Engineering an antibody Fv against UPF0175 protein AF_0597

The target is the archaeal UPF0175 protein AF_0597: MGEGVYVRLWFPKDITKILGEKRLEEEAKLLVAIELYREGIVSLGKAAEIADLSIREFLYELRRRNVPLNYDLEELQKDIDVVGELL

The starting Fv, numbered sequentially along each chain, is: VH: QVQLQQSGPRLVRPSQTLSLTCAISGDSVTNVRYAWSWIRQSPSRGLEWLGRTAYLGKWINKYAVSVESRITVNPDTSRNQFTLQLNSVTPEDTALYYCARTDLPWILSLYFDYWGQGTLVTVSS VL: QSALTQPASVSGSPGQSITISCTGTSSDIGEDSFVHWYQQHPDKAPKVLLYEDSERASGVSSRFSGSKSGNTASLTISGLQAEDQADYHCQSLNDKFRLVFGGGTKLTVL

Backbone model:
């Protein structure tokens, strides 16, 4: 099956009191996935996988944060089959 | 400023093909940022999206299930327009037809920011 | 019929507030979807009023507001004015990525 690694992140205790550890983990994974997608390091599908979200859920999070799809034609080729099915 | 100008016949006989044209000014039908749709409106059905075309390095089309066996939406890049072809029409296809544009980079936030003026098409003998 | 359900008509007096509802199935209006609203005056094309549940289009008065909870979106018009008399349509993108509209609501200002 797929291999993965765990990355340890430190946060001040008062932040974990506000959000809880589970929510903080989910937000950290989402924000990393979004940045990897924004930089073109991962495809839309891989970013959604990293965030533990469906494609539709991930697209929703992109919009809430004003992150557009990569519509440069060269970048779009990485996602053309997914975007073409959605359109 | 983007403008969508519609043209086409207002009366079509049953079993014929309904053809409408939407001419685009202030933008290009090949602009990868936008999709180009046809929508119709009738008292019994309200607004009903029929289909769209978009250029994403190739032409991608999607049609409403209700009409997918009869509809074609075609871009015309030389005239900067797109057309609706709806085959085998019946009186139930009588409606006010609109063309409209959608901004694609926000794929879940598809709404129609510019509309044509509307064309009332009557399907009758 | 229409995928999204709206009341057929709503009426109000000048100065009142009214709310128009738009309800879908979870497939048509889900937690990860947006609802948009259009205003349509007689003999005119629809014009986007609100997008993404609550964002006003350019030039739209702050008297128009929107919200969404569960599978229902709401358009609220406060301080009702005669020019608000129009048809109002909601629209979403369903879970099959197809655009769906409500049946429309005729607002009468008495």
């Amino acid at each position: 099956m797929g291999e993965g690694v765990y990355v340890r992140l430190w946060f001040p205790k008062d932040i974990t009191k506000i959000l809880g550890e589970k929510r903080l983990e989910e937000e950290a994974k989402l924000l990393v996935a979004i940045e990897l997608y924004r930089e073109g390091i991962v495809s839309l599908g891989k970013a959604a996988e990293i965030a533990d979200l469906s494609i539709r859920e991930f697209l929703y999070e992109l919009r809430r944060r004003n992150v557009p799809l990569n519509y440069d034609l060269e970048e779009l080729q990485k996602d053309i089959d997914v975007v073409g099915e959605l359109l | 400023q983007v403008q969508l100008q519609q043209s086409g016949p207002r009366l079509v006989r049953p079993s014929q093909t309904l053809s409408l044209t939407c001419a685009i000014s202030g933008d290009s039908v090949t602009n990868v940022r936008y999709a180009w749709s046809w929508i119709r409106q009738s008292p019994s059905r309200g607004l009903e999206w029929l289909g769209r075309t978009a250029y994403l390095g190739k032409w991608i089309n999607k049609y409403a299930v209700s009409v997918e066996s009869r509809i074609t939406v075609n871009p015309d890049t030389s005239r900067n327009q797109f057309t609706l072809q709806l085959n085998s029409v019946t009186p139930e296809d009588t409606a006010l037809y609109y063309c409209a544009r959608t901004d694609l980079p926000w794929i879940l936030s598809l709404y129609f920011d510019y509309w044509g003026q509307g064309t009332l098409v009557t399907v009758s003998s | 019929q229409s995928a999204l359900t709206q009341p057929a008509s709503v009426s109000g007096s000048p100065g009142q507030s009214i709310t128009i509802s738009c309800t879908g199935t979870s497939s048509d209006i889900g937690e990860d979807s947006f609802v948009h609203w259009y205003q349509q005056h007689p003999d005119k094309a629809p014009k986007v009023l609100l997008y993404e549940d609550s964002e006003r289009a350019s030039g739209v008065s702050s008297r128009f507001s929107g919200s969404k909870s569960g599978n229902t979106a709401s358009l609220t018009i406060s301080g009702l004015q005669a020019e608000d008399q129009a048809d109002y349509h909601c629209q979403s993108l369903n879970d099959k990525f197809r655009l769906v509209f409500g049946g429309g609501t005729k607002l009468t200002v008495l």

All structures and binding outcomes here are predictions, unsupported by any laboratory measurement.

The first mutant, heavy p.Arg52Met/p.Leu56Trp/p.Gly57Arg, gives a predicted loss against the starting design, which serves as the reference. There, heavy Arg52 hydrogen-bonds to the backbone of target Leu87, heavy Leu56 rests against target Leu76 and Leu87, and heavy Gly57 grazes target Leu73. The mutant cannot be placed reliably, so its contacts are unknown.

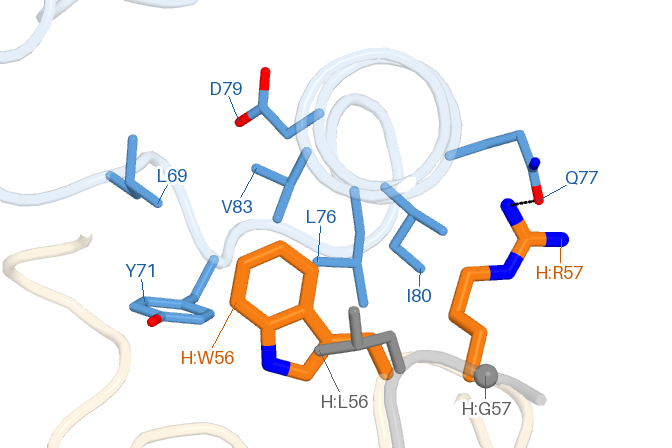
Heavy p.Leu56Trp/p.Gly57Arg near target Leu76, Gln77 and Ile80, with old side chains gray, new ones orange and target residues blue. Each close-up shows one of several predicted models, with close polar atoms joined by dashes; only those that persist from model to model count as bonds in the text.

With heavy p.Ile107Leu/p.Phe112Ile, the modelled interface holds about level. Heavy Leu107 keeps target Leu59, Leu69 and Leu87 and trades Leu86 for Val83, suggesting that this hydrophobic patch accepts either isomer. Heavy position 112 makes no lasting target contact with either side chain.

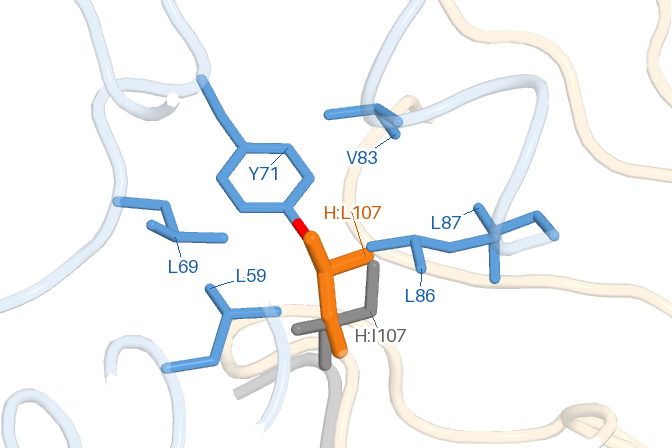
Heavy p.Ile107Leu among target Leu59, Leu69, Val83 and Leu87.

Heavy p.Arg52Asn/p.Trp106Ile brings a large predicted loss. In the reference, heavy Trp106 spreads across target Arg63, Asn66, Val67 and Pro68. Isoleucine offers less surface than tryptophan, and asparagine less reach than arginine, but without a dependable bound structure neither explanation can be checked.

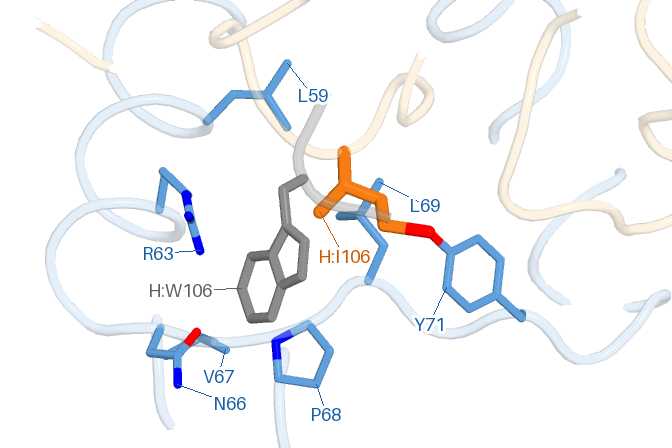
Heavy p.Trp106Ile beside target Arg63, Asn66, Val67 and Pro68.

Heavy p.Gly57Lys/light p.Asp32Tyr leaves the prediction essentially unchanged. Heavy Lys57 hydrogen-bonds to target Gln77 and reaches Ile80, while light Tyr32 keeps the aspartate's contacts and removes a negative charge beside target Glu57. Both look favorable, so the contacts do not explain the tie.

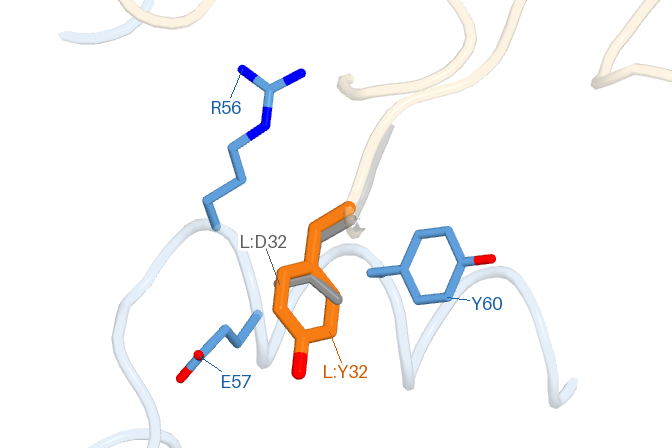
Light p.Asp32Tyr with target Arg56, Glu57 and Tyr60.

The edits heavy p.Arg52Glu/light p.Asp95Asn make the modelled interface deteriorate sharply, and no trustworthy binding arrangement emerges. Light Asp95 only brushes target Arg56 in the reference. Glutamate at heavy 52 cannot donate arginine's hydrogen bond and might be repelled by the target's terminal carboxylate at Leu87.

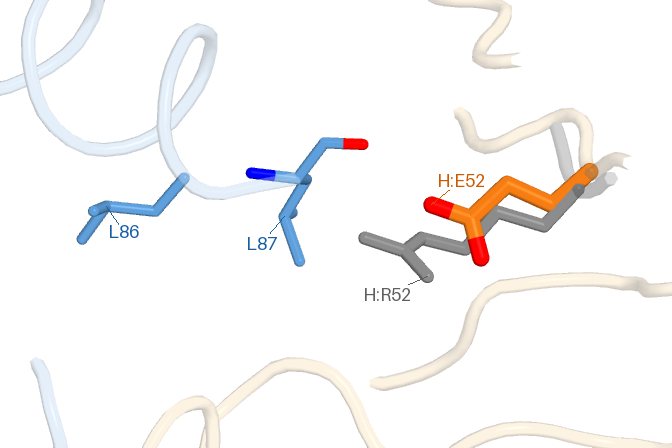
Heavy p.Arg52Glu, overlaid on the reference pose, near target Leu86 and Leu87.

For heavy p.Trp106Val/p.Ile107Val, the result is a predicted loss. Heavy Val106 retains only target Arg63, and heavy Val107 withdraws from the target's leucine cluster, merely skimming Leu69 and Tyr71. Together, the valines appear too small to fill the space around this part of CDR-H3.

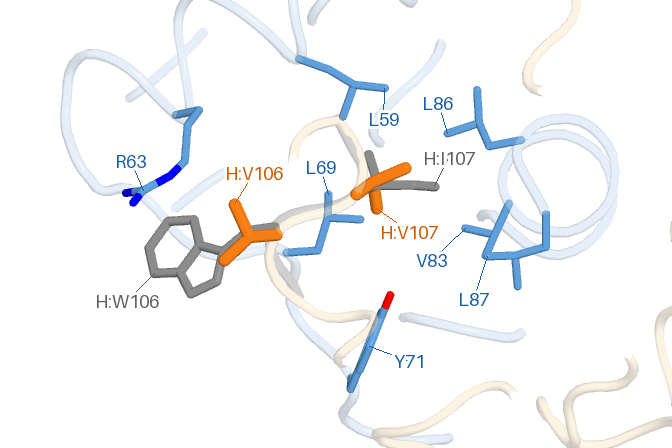
Heavy p.Trp106Val/p.Ile107Val with target Leu59, Arg63, Leu69 and Tyr71.

Heavy p.Val32Tyr/light p.Phe34Met produces no clear predicted change. Heavy Tyr32 adds target Leu76 to its contacts with Tyr71 and Leu73, and light Met34 meets target Tyr60 and Arg63 as phenylalanine does. A hydrogen bond to target Arg56 passes from light Asp32 to Ser33, apparently an even exchange.

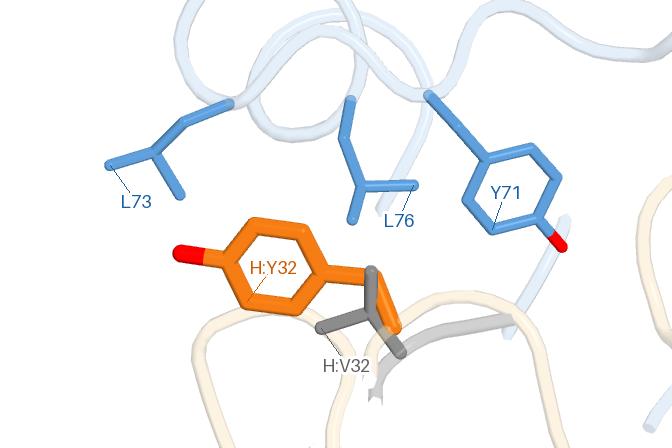
Heavy p.Val32Tyr beside target Tyr71, Leu73 and Leu76.

Under heavy p.Ile60Asn/light p.Phe97Ile, the modelled interface deteriorates. Both original residues cover the target's C-terminal end, heavy Ile60 at target Gly84 and Leu87 and light Phe97 at target Leu86. More polar or smaller replacements may loosen this cover, although the mutant's placement is uncertain.

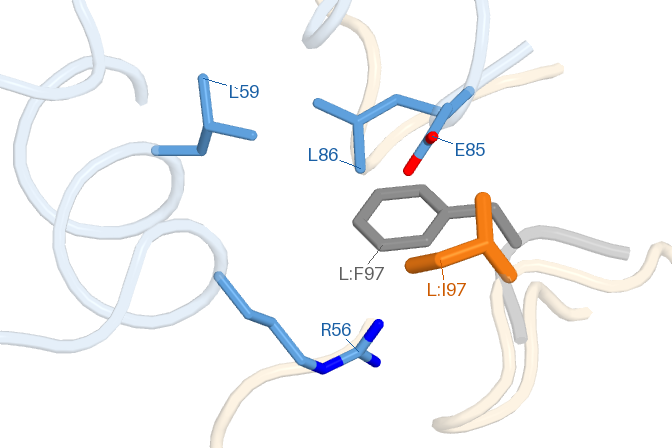
Light p.Phe97Ile near target Arg56 and Leu86.

Heavy p.Pro105Glu/light p.Asp32Tyr yields a predicted gain and becomes the reference. Heavy Glu105 lies against target Pro68, giving up proline's contact with target Tyr71 and its backbone hydrogen bond to Leu69. The backbone of neighboring heavy Leu104 now bonds to target Tyr71, perhaps because removing proline lets the loop adjust. Light Tyr32 again removes the like charge beside target Glu57 and also leans on Arg56. Its earlier tie hints that the heavy edit matters, but neither edit is tested alone.

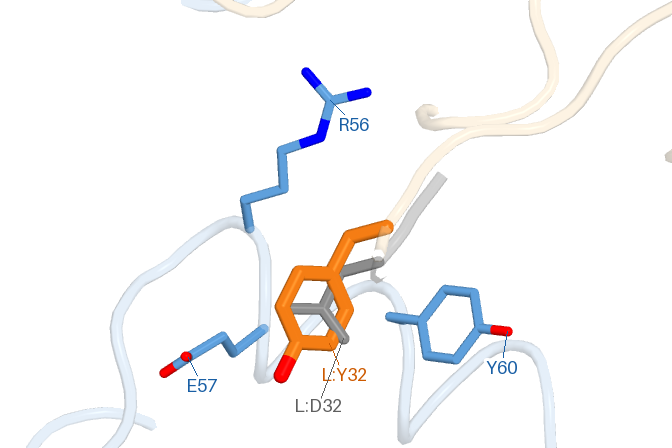
Light p.Asp32Tyr against target Arg56, Glu57 and Tyr60.

Next, heavy p.Arg52Trp/p.Gly57Gln/p.Leu104Tyr gives a predicted loss. Heavy Trp52 still touches target Leu87 but forms no hydrogen bond, and heavy Gln57 remains peripheral. Heavy Tyr104 loses leucine's backbone bond to target Tyr71 and its packing against Tyr71 and Leu87, possibly because the ring does not fit.

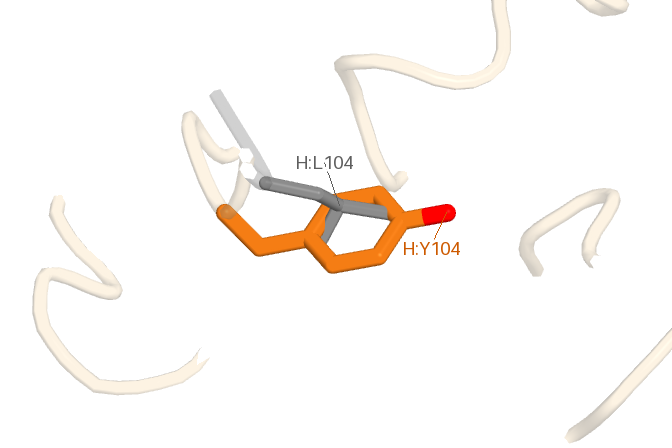
Heavy p.Leu104Tyr, with the reference overlaid on the new pose and no target residue near enough to draw.

With heavy p.Ile107Leu/light p.Phe34Tyr, the modelled interface improves, and both edits enter the reference. Heavy Leu107 keeps target Leu59 and Leu69 while exchanging Leu86 and Leu87 for Val83. Light Tyr34 stays against target Tyr60 and Arg63. New backbone hydrogen bonds run from heavy Leu56 to target Gln77 and from heavy Glu105 to target Tyr71, though some nearby packing is lost. The benefit may come from a subtle reseating of the Fv.

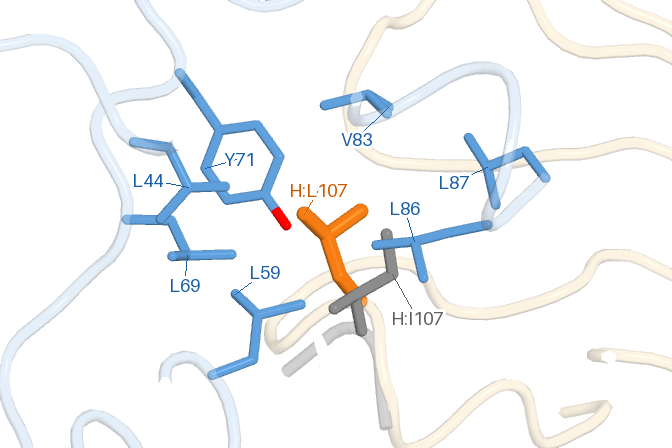
Heavy p.Ile107Leu among target Leu59, Leu69 and Val83.

Heavy p.Trp106Phe/p.Leu108Tyr causes a large predicted loss. Both positions keep their partners, and heavy Tyr108 even adds a hydrogen bond to target Arg56. However, the newly acquired backbone bonds to target Gln77 and Tyr71 disappear. A smaller ring and a bulkier neighbor may shift the loop while touching the same residues.

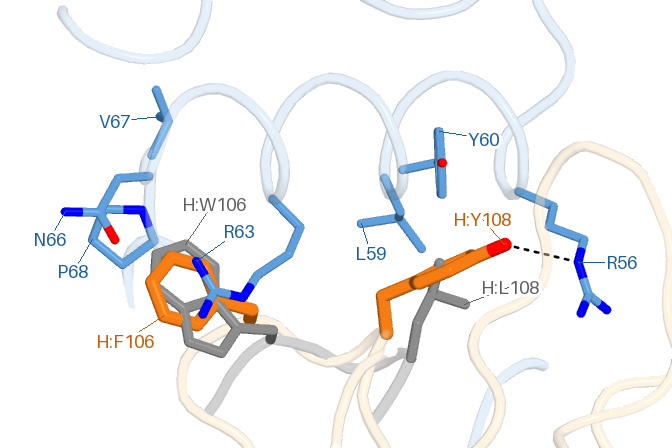
Heavy p.Trp106Phe/p.Leu108Tyr with target Arg56, Tyr60, Arg63 and Pro68.

After heavy p.Arg52Tyr/light p.Glu52Arg, the modelled interface deteriorates severely. Light Glu52 forms a salt bridge with target Arg63, and arginine replaces that attraction with adjacent positive charges, a likely penalty. Heavy Tyr52 may also contribute: it keeps the bond to the target Leu87 backbone but loses the packing there and the bond to Leu86.

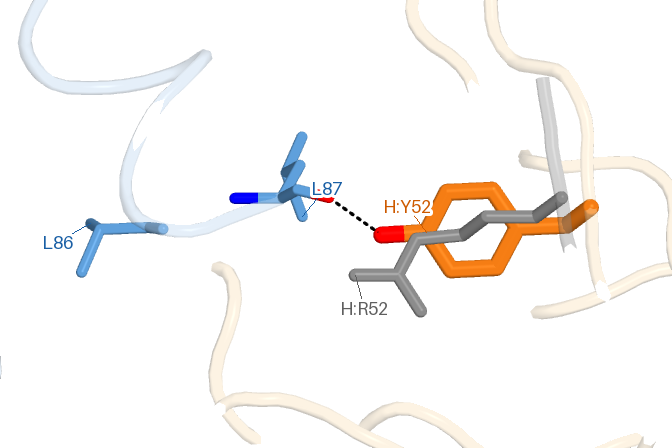
Heavy p.Arg52Tyr beside target Leu86 and Leu87.

Light p.Leu93Val/p.Phe97Glu registers a predicted loss. Light positions 93 and 94 both lose their backbone hydrogen bonds to target Arg56. Light Glu97 keeps target Leu86 but releases Arg56 despite the complementary charge, suggesting that CDR-L3 holds this arginine through shape and backbone geometry.

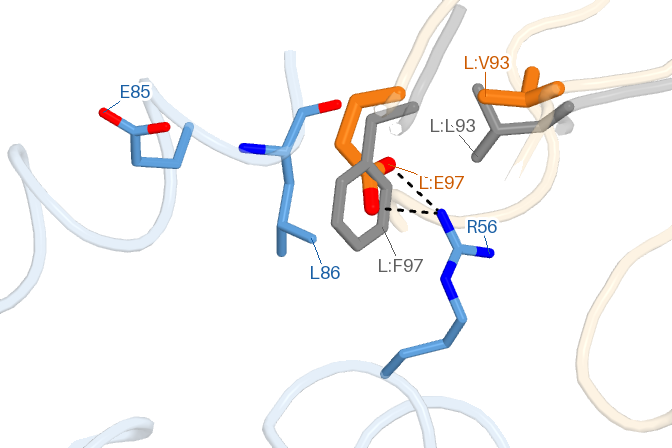
Light p.Leu93Val/p.Phe97Glu near target Arg56, Glu85 and Leu86.

Heavy p.Val32Ile/p.Gly57Leu/light p.Leu99Val delivers a predicted gain and takes over as the reference. Heavy Leu57 settles against target Leu76 and Gln77, where glycine offers almost no surface. Heavy Ile32 keeps only target Tyr71, and light 99 stays out of steady contact. Hydrogen bonds from heavy Arg52, Leu56 and Glu105 are lost, so the added packing may outweigh them, though no single edit can be credited.

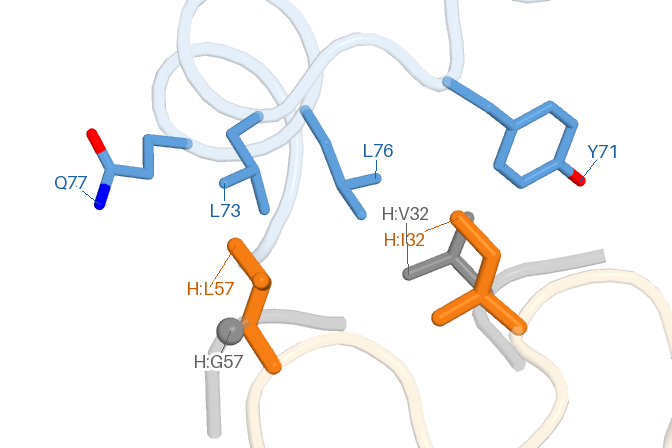
Heavy p.Val32Ile/p.Gly57Leu with target Tyr71, Leu73, Leu76 and Gln77.

For heavy p.Leu108Phe/light p.Asp95Ala, the predicted loss is large. Heavy Phe108 keeps target Leu59 and Tyr60 but exchanges Arg56 for Arg63, while light 95 remains at the fringe of target Arg56. The ring may fit poorly, although removing a negative charge near that arginine could also matter.

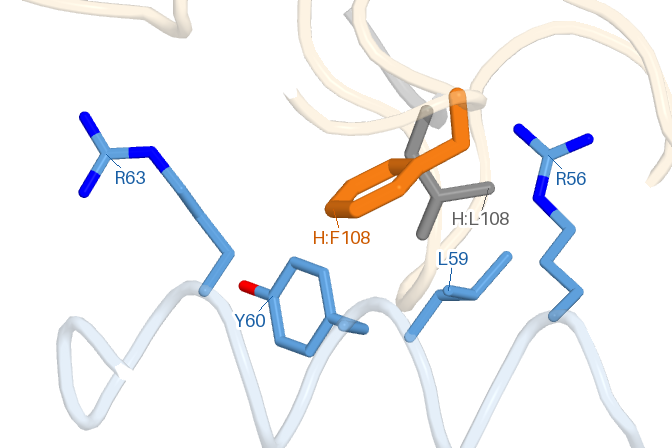
Heavy p.Leu108Phe among target Arg56, Leu59, Tyr60 and Arg63.

With heavy p.Leu107Asn/p.Leu108Tyr/light p.Phe97Tyr, the modelled interface deteriorates greatly. Heavy Asn107 leaves the hydrophobic patch for target Arg63, and heavy Tyr108 moves into its place, abandoning target Arg56 and Tyr60. Light Tyr97 keeps its predecessor's partners. The loop seems to rearrange to avoid burying a polar amide among leucines.

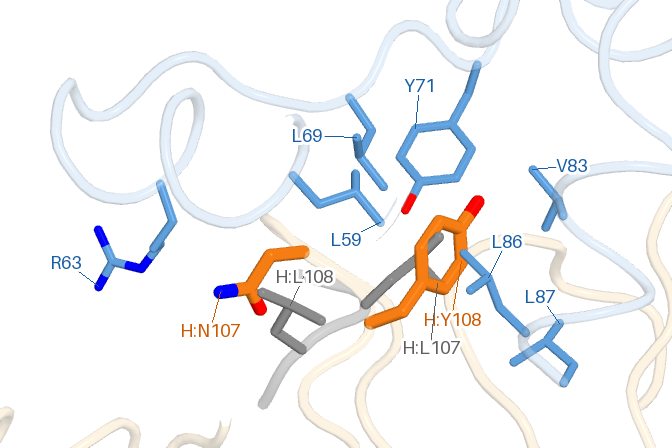
Heavy p.Leu107Asn/p.Leu108Tyr with target Leu59, Arg63, Leu69 and Val83.

The best design therefore carries heavy p.Val32Ile/p.Gly57Leu/p.Pro105Glu/p.Ile107Leu and light p.Asp32Tyr/p.Phe34Tyr/p.Leu99Val. It shows a large predicted gain over the start, with an interface modelled at moderate confidence.

Its sequence is: VH: QVQLQQSGPRLVRPSQTLSLTCAISGDSVTNIRYAWSWIRQSPSRGLEWLGRTAYLLKWINKYAVSVESRITVNPDTSRNQFTLQLNSVTPEDTALYYCARTDLEWLLSLYFDYWGQGTLVTVSS VL: QSALTQPASVSGSPGQSITISCTGTSSDIGEYSYVHWYQQHPDKAPKVLLYEDSERASGVSSRFSGSKSGNTASLTISGLQAEDQADYHCQSLNDKFRVVFGGGTKLTVL

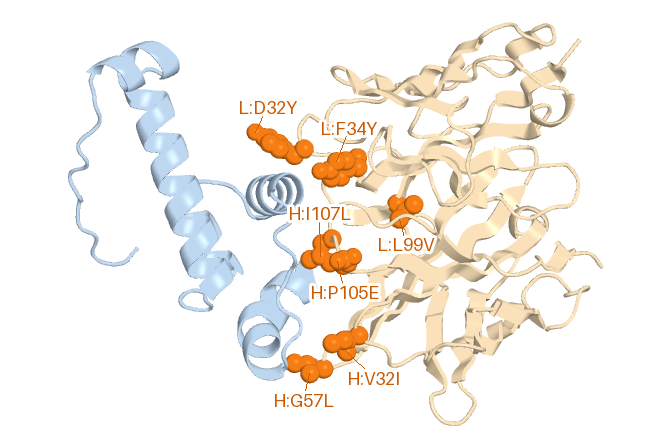
The final complex, with the target pale blue, the binder pale orange and side chains that differ from the start as orange spheres.

For this target, the predictions favor a hydrophobic CDR-H3 with closely matched side chains: broad heavy Trp106 across target Arg63 and Asn66 to Pro68, aliphatic heavy Leu107 against target Leu59, Leu69 and Val83, and heavy Leu108 beside target Arg56 and Tyr60. Nonpolar heavy Leu56, Ile60 and Leu104 surround target Leu87, and heavy Leu57 extends the contact to target Leu76. On the light chain, the favored design sets Tyr32 and Tyr34 against target Tyr60, pairs light Glu52 with target Arg63, and holds target Arg56 with light Phe97 and the CDR-L3 backbone.

Because the edits come in combinations, the warnings are inferences. The predictions disfavor smaller residues at heavy 106, small or polar ones at heavy 107, aromatic rings at heavy 108, a positive charge at light 52, and disturbance of light 93 and 97. They also favor keeping heavy Arg52: every mutant replacing it shows a predicted loss, although the final contacts do not explain why.